The binder covers a mostly helical surface of NusB, a transcription antitermination protein from Campylobacteraceae. This surface mixes aromatic and aliphatic side chains with charged ones, and takes in several short loops between the helices. The binder is an antibody Fv, made of heavy and light variable domains.

Target sequence: MATRHQARQAVVSLLYAYEMGTDSKEFLEEFLEDKKIRNERKTQVVETFNKILEKKDDIDNVFKQHLKDEDISKVGLVERSIIRLGIFEIKFADTDKAVVINEAIELAKELASDTSPRFVNAILDKVSK

Starting design: VH: QVELVQSGAEVKKPGESLKISCKGSGYTFTRYIIGWVRQAPGKGLEWMGEIDPDDSETEYSPSFQGQVTISADKSISTAYLQWSSLKASDTAMYYCARYLNLFLFGAYWGQGTLVTVSS VL: DIALTQPASVSGSPGQSITISCTGTSSKSRGLNPGSWYQQHPGKAPKLMIYEVNRRPSGVSNRFSGSKSGNTASLTISGLQAEDEADYYCSSYDFISNQFVFGGGTKLTVL

In silico complex, binder last:
């Protein structure tokens, strides 16, 4: 069974693909099968991804509050996807903030650039329940 | 300052072996994937494959699988592209390029290495 | 299979705007959507001009902009200058096979 961290990695990748224009159900199914994410973890990933899209405006309003010029488009898509998942987990999934931040830092180390973990930490640390 | 410096031009005969290099500086070499691109004379860009210098894991385009070997020596921050037996059709410009992140290829490019293979 | 299609050539006059198109394979399971553009002058390495659809790297003129509609990306160059004459390539990441794909390239001529 895929780990909780692997499930978060999958959500981030799907959010990235969505911003690039790839969001079909057939893509979602093939992507998750390729990553060997099945059963309960598949259900959790799909639900989280869909809920983030449903709440995208609310999530982005929180995100903008912590940007100097309120412009999300200046943030790289990998970082943007990690932060959106983090905000969702803090504000809408009632996940412990310290856990969310630790996982987001690990995702940034794995998926993004050298400065990304510090940036992601700085934004998410300012997000209140 | 991120910089990729490639080895110099090569003139070879069919059947000879060749190993060309790409040395990265100005960043943590093992943090970023290095990809290789071929451009035949007068033709477009072709992605050949990539290497993660941290664990030497490689991926190849199906068109280049078994045709070349991609490797790296992280102790000297250098990636390599290698042929065991060159063909005239291997005549091309070869570029290395660094990824910015997992999904973005070609943020930084080497200057290119011209390989000419002729009898 | 997976491919990115560009026109072979485009042309424009100095001061005009031009647009280069790039259309990816249309498959619900593949999701090949171009998002990056490279400029290449003769004898030089490619230079990243646009990434993630519409973002510019530091040092790239704001005369270059990117957009998309469906599986087609567009590179627009406004205020066309002689130095813009070059080959332009789009590229895309394939999330299923973890491969990068380049378009065939477009030769821009400034008349």
């Amino acid at each position: 069974m895929a780990t909780r961290h692997q499930a978060r990695q999958a959500v981030v990748s799907l959010l990235y693909a969505y911003e690039m224009g790839t969001d079909s159900k057939e893509f979602l199914e093939e992507f998750l099968e390729d990553k060997k994410i099945r059963n309960e973890r598949k259900t959790q990933v799909v639900e989280t991804f869909n809920k983030i899209l449903e709440k995208k405006d609310d999530i982005d309003n929180v995100f903008k509050q912590h940007l100097k010029d309120e412009d999300i488009s200046k943030v790289g898509l990998v970082e943007r996807s990690i932060i959106r998942l983090g905000i969702f987990e803090i504000k809408f999934a009632d996940t412990d903030k310290a856990v969310v931040i630790n996982e987001a830092i690990e995702l940034a180390k794995e998926l993004a650039s050298d400065t990304s973990p510090r940036f992601v930490n700085a934004i998410l640390d300012k997000v209140s329940k | 300052q991120v910089e990729l410096v490639q080895s110099g031009a090569e003139v070879k005969k069919p059947g000879e072996s060749l190993k060309i290099s790409c040395k990265g500086s100005g960043y943590t070499f093992t943090r970023y994937i290095i990809g290789w691109v071929r451009q035949a004379p007068g033709k477009g860009l072709e992605w050949m494959g990539e290497i993660d210098p941290d664990d030497s894991e490689t991926e190849y385009s199906p068109s280049f699988q078994g045709q070349v070997t991609i490797s790296a020596d992280k102790s000297i921050s250098t990636a390599y592209l290698q042929w065991s037996s060159l063909k005239a059709s291997d005549t091309a410009m070869y570029y290395c390029a660094r990824y910015l992140n997992l999904f973005l290829f070609g943020a930084y490019w080497g200057q290119g290495t011209l390989v000419t293979v002729s009898s | 299979d997976i491919a990115l299609t560009q026109p072979a050539s485009v042309s424009g006059s100095p001061g005009q705007s031009i647009t280069i198109s790039c259309t990816g394979t249309s498959s619900k399971s593949r999701g090949l959507n171009p998002g990056s553009w490279y400029q290449q002058h003769p004898g030089k390495a490619p230079k990243l001009m646009i990434y993630e659809v519409n973002r510019r790297p530091s040092g790239v003129s704001n005369r270059f902009s990117g957009s998309k509609s469906g599986n087609t990306a567009s590179l627009t160059i406004s205020g066309l200058q002689a130095e813009d004459e070059a080959d332009y390539y789009c590229s895309s990441y394939d999330f299923i096979s973890n491969q990068f794909v380049f378009g065939g390239g477009t030769k821009l001529t400034v008349l």

Binder residues carry the prefix H: or L: for the heavy or light chain, and target residues have no prefix. Numbering runs sequentially along each chain rather than by an antibody scheme. All structures and binding effects here are computed, not measured, and may be mistaken. Each variant makes one mutation in the running best, which at first is the starting design.

Problem: If we introduce L:V53->I, should we expect the binder to improve?

Solution: Yes, improvement is expected, and the mutation is carried forward. In CDR-L2, valine and isoleucine both rest against target M20. The extra carbon may fit the flexible, nonpolar methionine better, enough to offset the loss of the L:G31 backbone hydrogen bond to T22 and the L:N33 contact with G21.

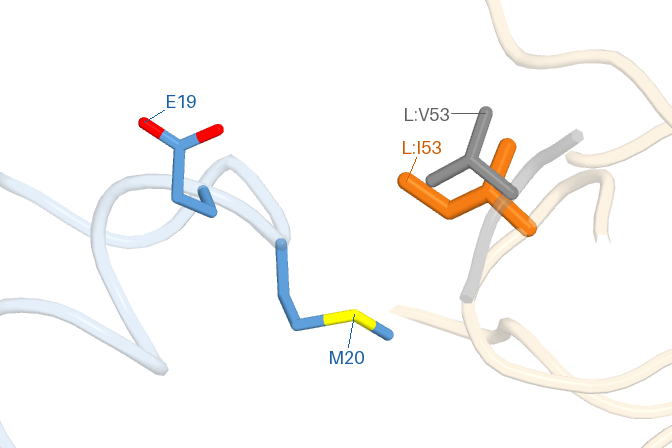
L:V53->I is shown beside E19 and M20, with the old side chain gray, the new one orange and target residues blue. Only one of the repeated predictions is pictured each time, with dashes for its possible hydrogen bonds; the text follows the consensus of the predictions, so the two can differ.

Problem: Is the H:N101->W variant likely to gain or lose affinity for the target?

Solution: It is predicted to lose a great deal, so asparagine stays. This CDR-H3 asparagine lies against V78 and A112, whereas tryptophan keeps only V78. H:Y32 also loses its contact with S113 and its hydrogen bond to the D114 backbone, and H:L102 loses its backbone hydrogen bond with L111. The bulky indole probably pushes these neighbours away from the target.

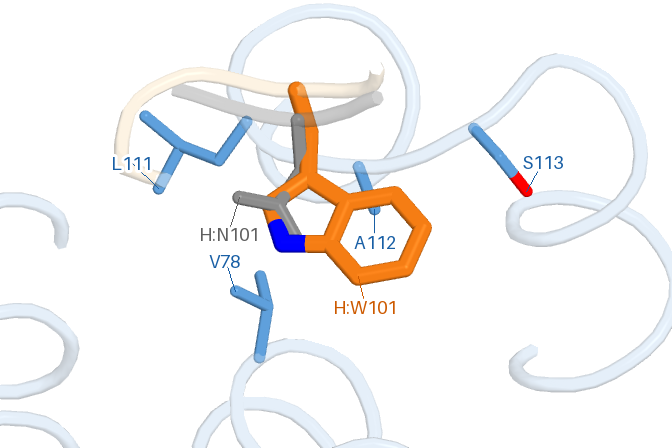
H:N101->W is shown with target V78, L111, A112 and S113.

Problem: Would you expect H:L102->Y to help this binder engage the target?

Solution: Yes, it is predicted to help, and this variant becomes the running best. Like leucine, tyrosine at this CDR-H3 position leans on L111 and shares a backbone-to-backbone hydrogen bond with it. Elsewhere, L:N33 regains contact with G21. The ring may offer L111 a broader surface without disturbing the backbone pairing.

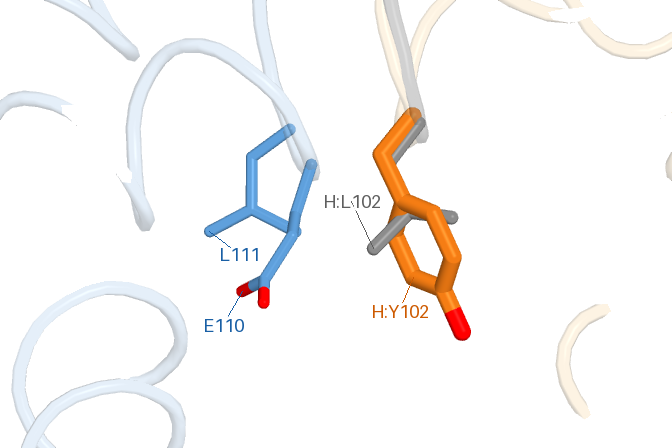
H:L102->Y is shown beside target E110 and L111.

Problem: Should we expect an improvement from L:R55->V?

Solution: No, expect no meaningful change, and arginine stays. From CDR-L2 it hydrogen bonds to the backbone of S73, K74 and V75, but also sits near the positive charge of R80. Valine has no lasting contact with the target. Relief from repulsion may balance the lost bonds.

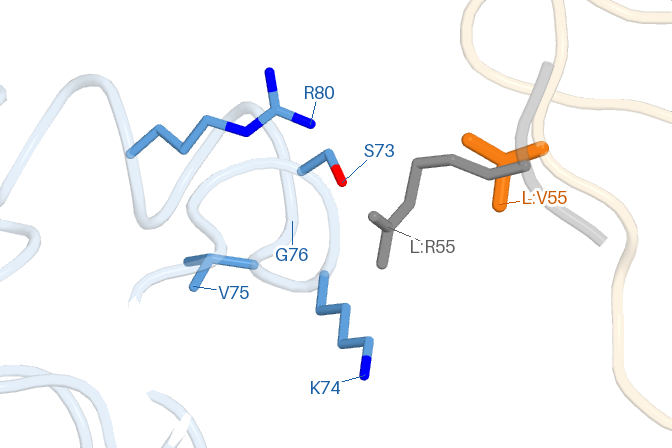
L:R55->V is shown with target S73, K74, V75, G76 and R80.

Problem: Is affinity likely to rise or fall with L:I96->L?

Solution: Likely neither; predicted affinity holds, and isoleucine is retained. Either isomer in CDR-L3 nestles against F27, E30 and F31, although with leucine the L:S29 hydrogen bond to E30 disappears. This largely aromatic patch seems to accept both nonpolar shapes.

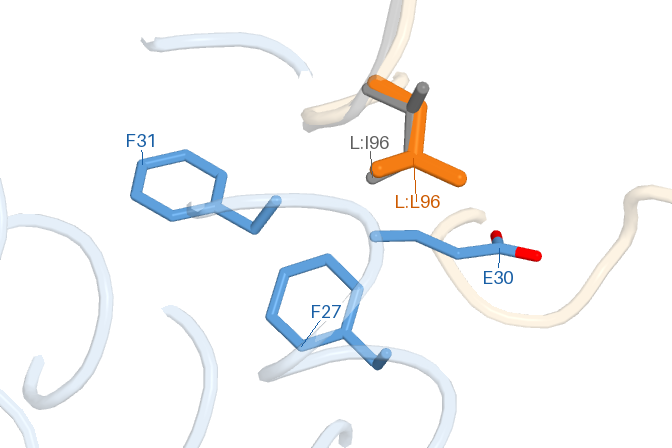
L:I96->L is shown with target F27, E30 and F31.

Problem: Would you expect H:R31->N to help engagement?

Solution: No, modelled engagement seems unaffected, and the running best stands. The CDR-H1 arginine lies against K109 and D114, forms a salt bridge with D114, and hydrogen bonds to the backbone of K109 and S113. Asparagine offers just a hydrogen bond to D114, and L:N33 loses touch with G21. The arginine's network may be worth less than it looks, since ordering a long, charged side chain and shedding its water both carry a cost.

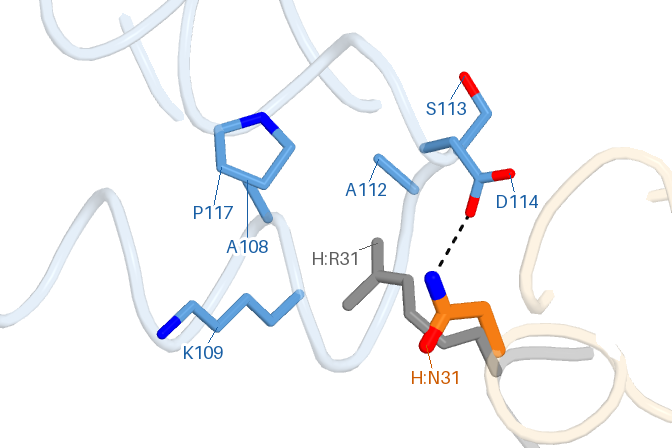
H:R31->N is shown amid target residues including K109, S113 and D114.

Problem: If we introduce H:L100->Q, should the binder improve?

Solution: No, little change is expected, so leucine remains. Both side chains only graze A112 and S113 from CDR-H3, which may explain why a polar replacement is tolerated. The accompanying loss of contact between L:N33 and M20 brings no evident penalty.

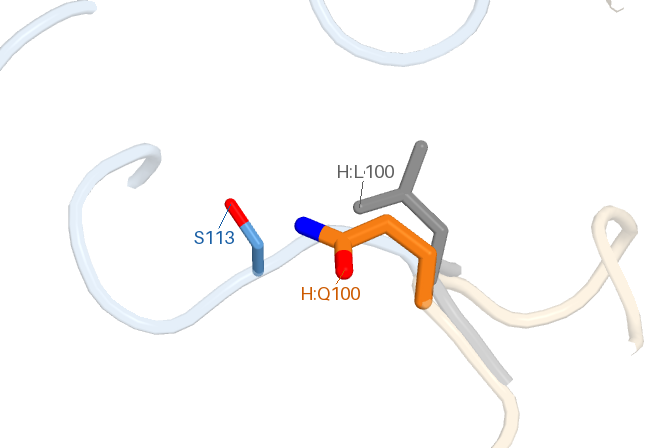
H:L100->Q is shown near target S113.

Problem: Is the L:G35->K variant likely to gain or lose affinity?

Solution: A large loss is predicted, and glycine stays. This CDR-L1 glycine only brushes M20. Lysine presses against M20, while L:N33 loses its own contact there. That contact also vanishes harmlessly in the previous variant, so a likelier cause is the strain of fitting a long, charged side chain beside a nonpolar one.

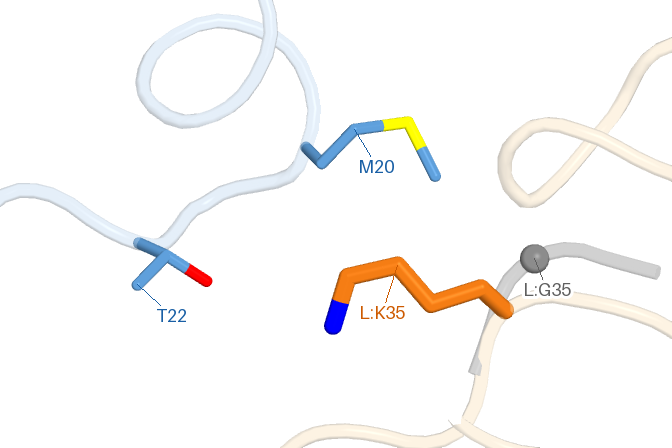
L:G35->K is shown with target M20 and T22.

Problem: Would H:D52->N help the binder engage NusB?

Solution: Yes, it is expected to help, and the mutation joins the running best. Neither residue at this CDR-H2 position keeps a stable contact with the target, and L:N33 slips away from M20, so the contacts do not explain the gain. Removing a negative charge might act indirectly.

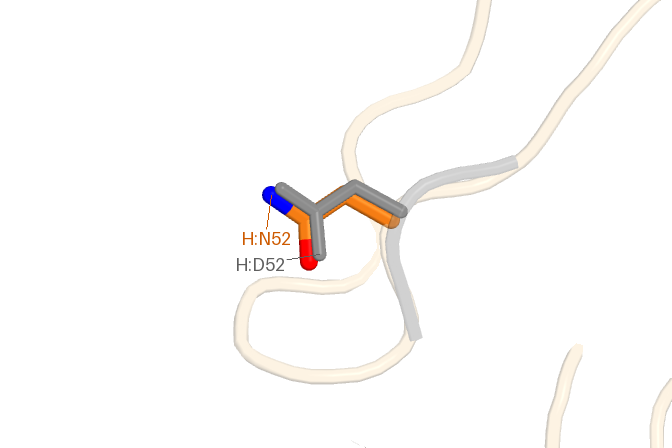
H:D52->N is shown with no target residue near enough to draw.

Problem: Should we expect L:N33->D to improve the binder?

Solution: No, expect a decline, so asparagine is kept. In CDR-L1 it hydrogen bonds to T22 and the backbone of G21. Aspartate keeps only T22, plausibly because it cannot donate a hydrogen bond to a backbone carbonyl. L:E52 also loses its hydrogen bond to Y16, and a new contact between L:I96 and D34 apparently fails to compensate.

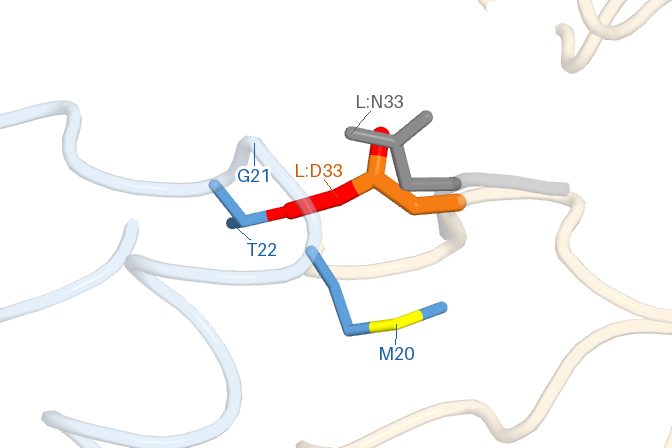
L:N33->D is shown beside target M20, G21 and T22.

Problem: Is H:L104->V likely to raise or lower affinity?

Solution: It is predicted to raise affinity, and valine is carried forward. Leucine at this CDR-H3 position has no persistent target contact, and valine just grazes Y16. So faint a contact explains little, though the smaller, beta-branched side chain might help the loop settle.

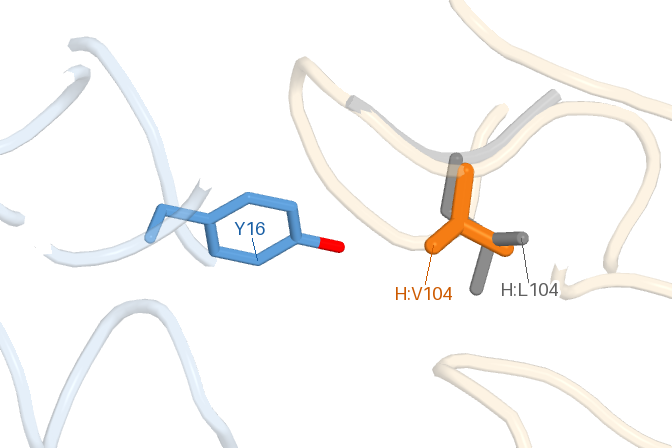
H:L104->V is shown near target Y16.

Problem: Would you expect L:S97->T to help engagement?

Solution: No, predicted engagement is about the same, and serine stays. Neither side chain holds a contact with the target from this spot in CDR-L3, so the added methyl group presumably has little to act on.

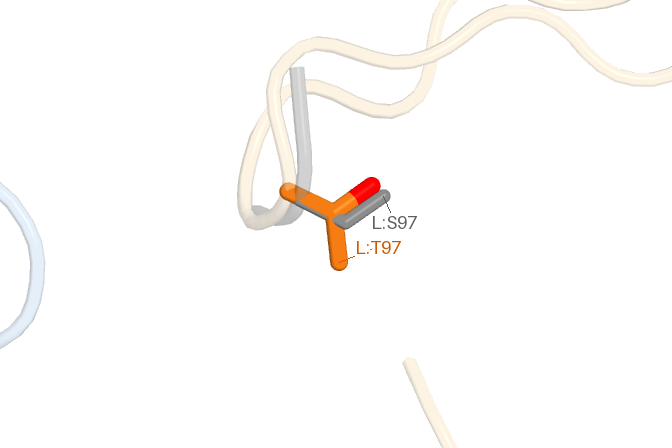
L:S97->T is shown with no target residue in drawing range.

Problem: If we introduce L:Q99->T, should we expect a better binder?

Solution: No, expect much the same, and glutamine remains. This CDR-L3 position also lacks a lasting target contact before or after, which probably leaves room to swap one neutral polar residue for another.

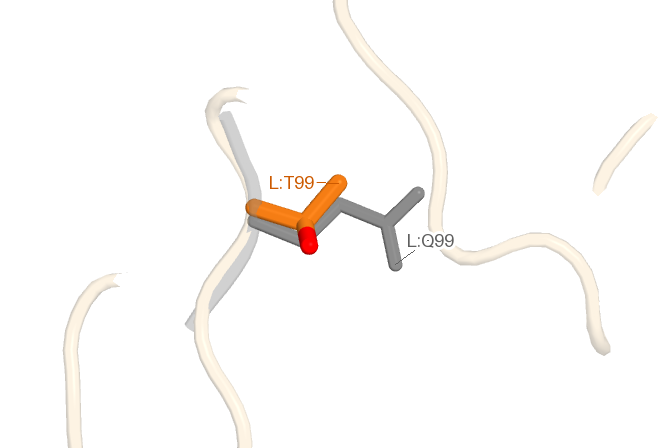
L:Q99->T is shown without target residues, as none lies close enough.

Problem: Is the L:E52->T variant likely to gain or lose affinity?

Solution: Predicted affinity falls sharply, so glutamate is retained. From CDR-L2 it lies against Y16 and L77, hydrogen bonding to Y16 and to the L77 backbone. Threonine still touches L77 but gives up the rest. It is probably too short to bridge these residues, and its hydroxyl is a poor substitute for a carboxylate as an acceptor.

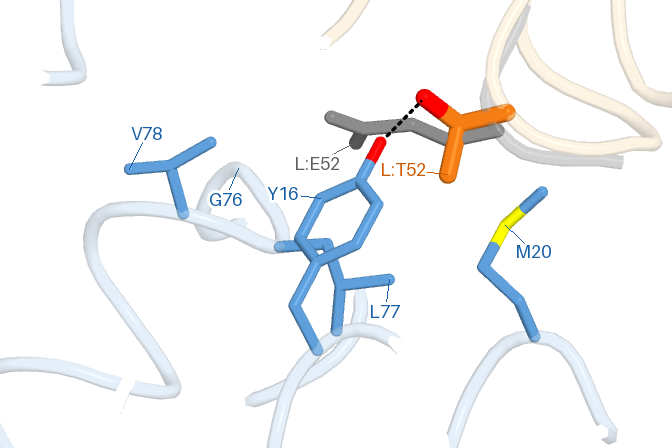
L:E52->T is shown with target Y16, M20, G76, L77 and V78.

Problem: Would you expect L:R30->K to help this binder engage the target?

Solution: No, computed engagement hardly moves, and arginine stays. The CDR-L1 arginine forms a salt bridge with E30, whereas lysine lies along E26 and F27. The two arrangements appear to be of similar worth.

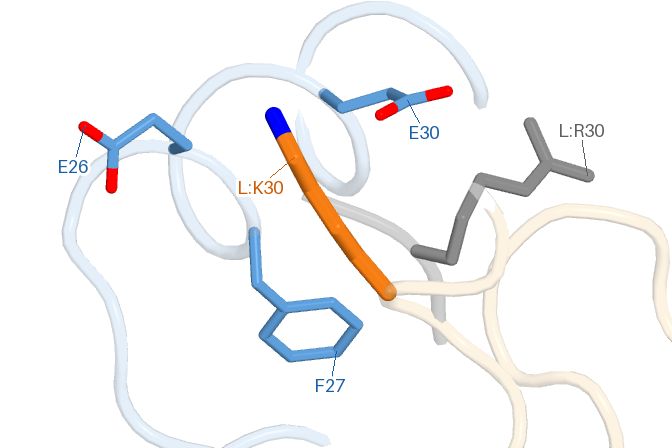
L:R30->K is shown beside target E26, F27 and E30.

The best design overall combines L:V53->I, H:L102->Y, H:D52->N and H:L104->V. It is predicted to be far better than the starting design, and its interface is modelled with confidence.

Final design: VH: QVELVQSGAEVKKPGESLKISCKGSGYTFTRYIIGWVRQAPGKGLEWMGEINPDDSETEYSPSFQGQVTISADKSISTAYLQWSSLKASDTAMYYCARYLNYFVFGAYWGQGTLVTVSS VL: DIALTQPASVSGSPGQSITISCTGTSSKSRGLNPGSWYQQHPGKAPKLMIYEINRRPSGVSNRFSGSKSGNTASLTISGLQAEDEADYYCSSYDFISNQFVFGGGTKLTVL

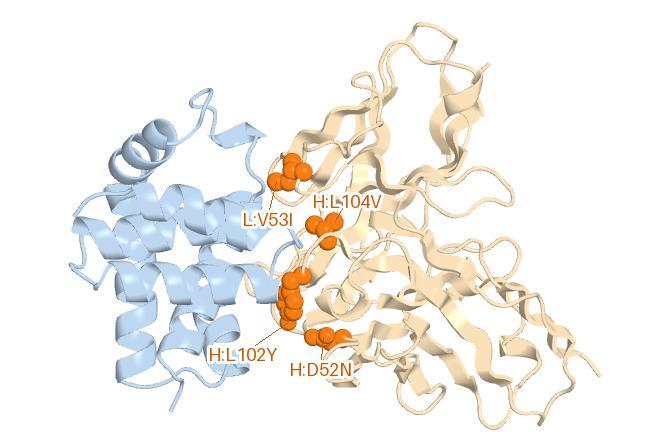
The whole final complex is shown with the target pale blue, the binder pale orange and the side chains that differ from the start as orange spheres.

Against this surface, the predictions favor well-placed polar groups among nonpolar contacts. They prefer glutamate at L:52 to span Y16 and L77, neutral asparagine at L:33 beside T22, and compact asparagine at H:101 against V78 and A112. Modestly larger side chains are favored at L:53, with isoleucine on M20, and at H:102, with tyrosine on L111. Asparagine at H:52 and valine at H:104 are also preferred, perhaps for indirect reasons.

In the model, H:F103 covers S13, Y16 and V78, and L:F95 covers Y16, A17 and F27, though no variant tests either ring. Isoleucine or leucine serves at L:96. The arginines at H:31, L:30 and L:55 make conspicuous contacts, yet each tolerates the replacement tried. The predictions argue against a bulky ring at H:101, a long charged residue in place of L:G35, a negative charge at L:33, and a short neutral substitute for L:E52.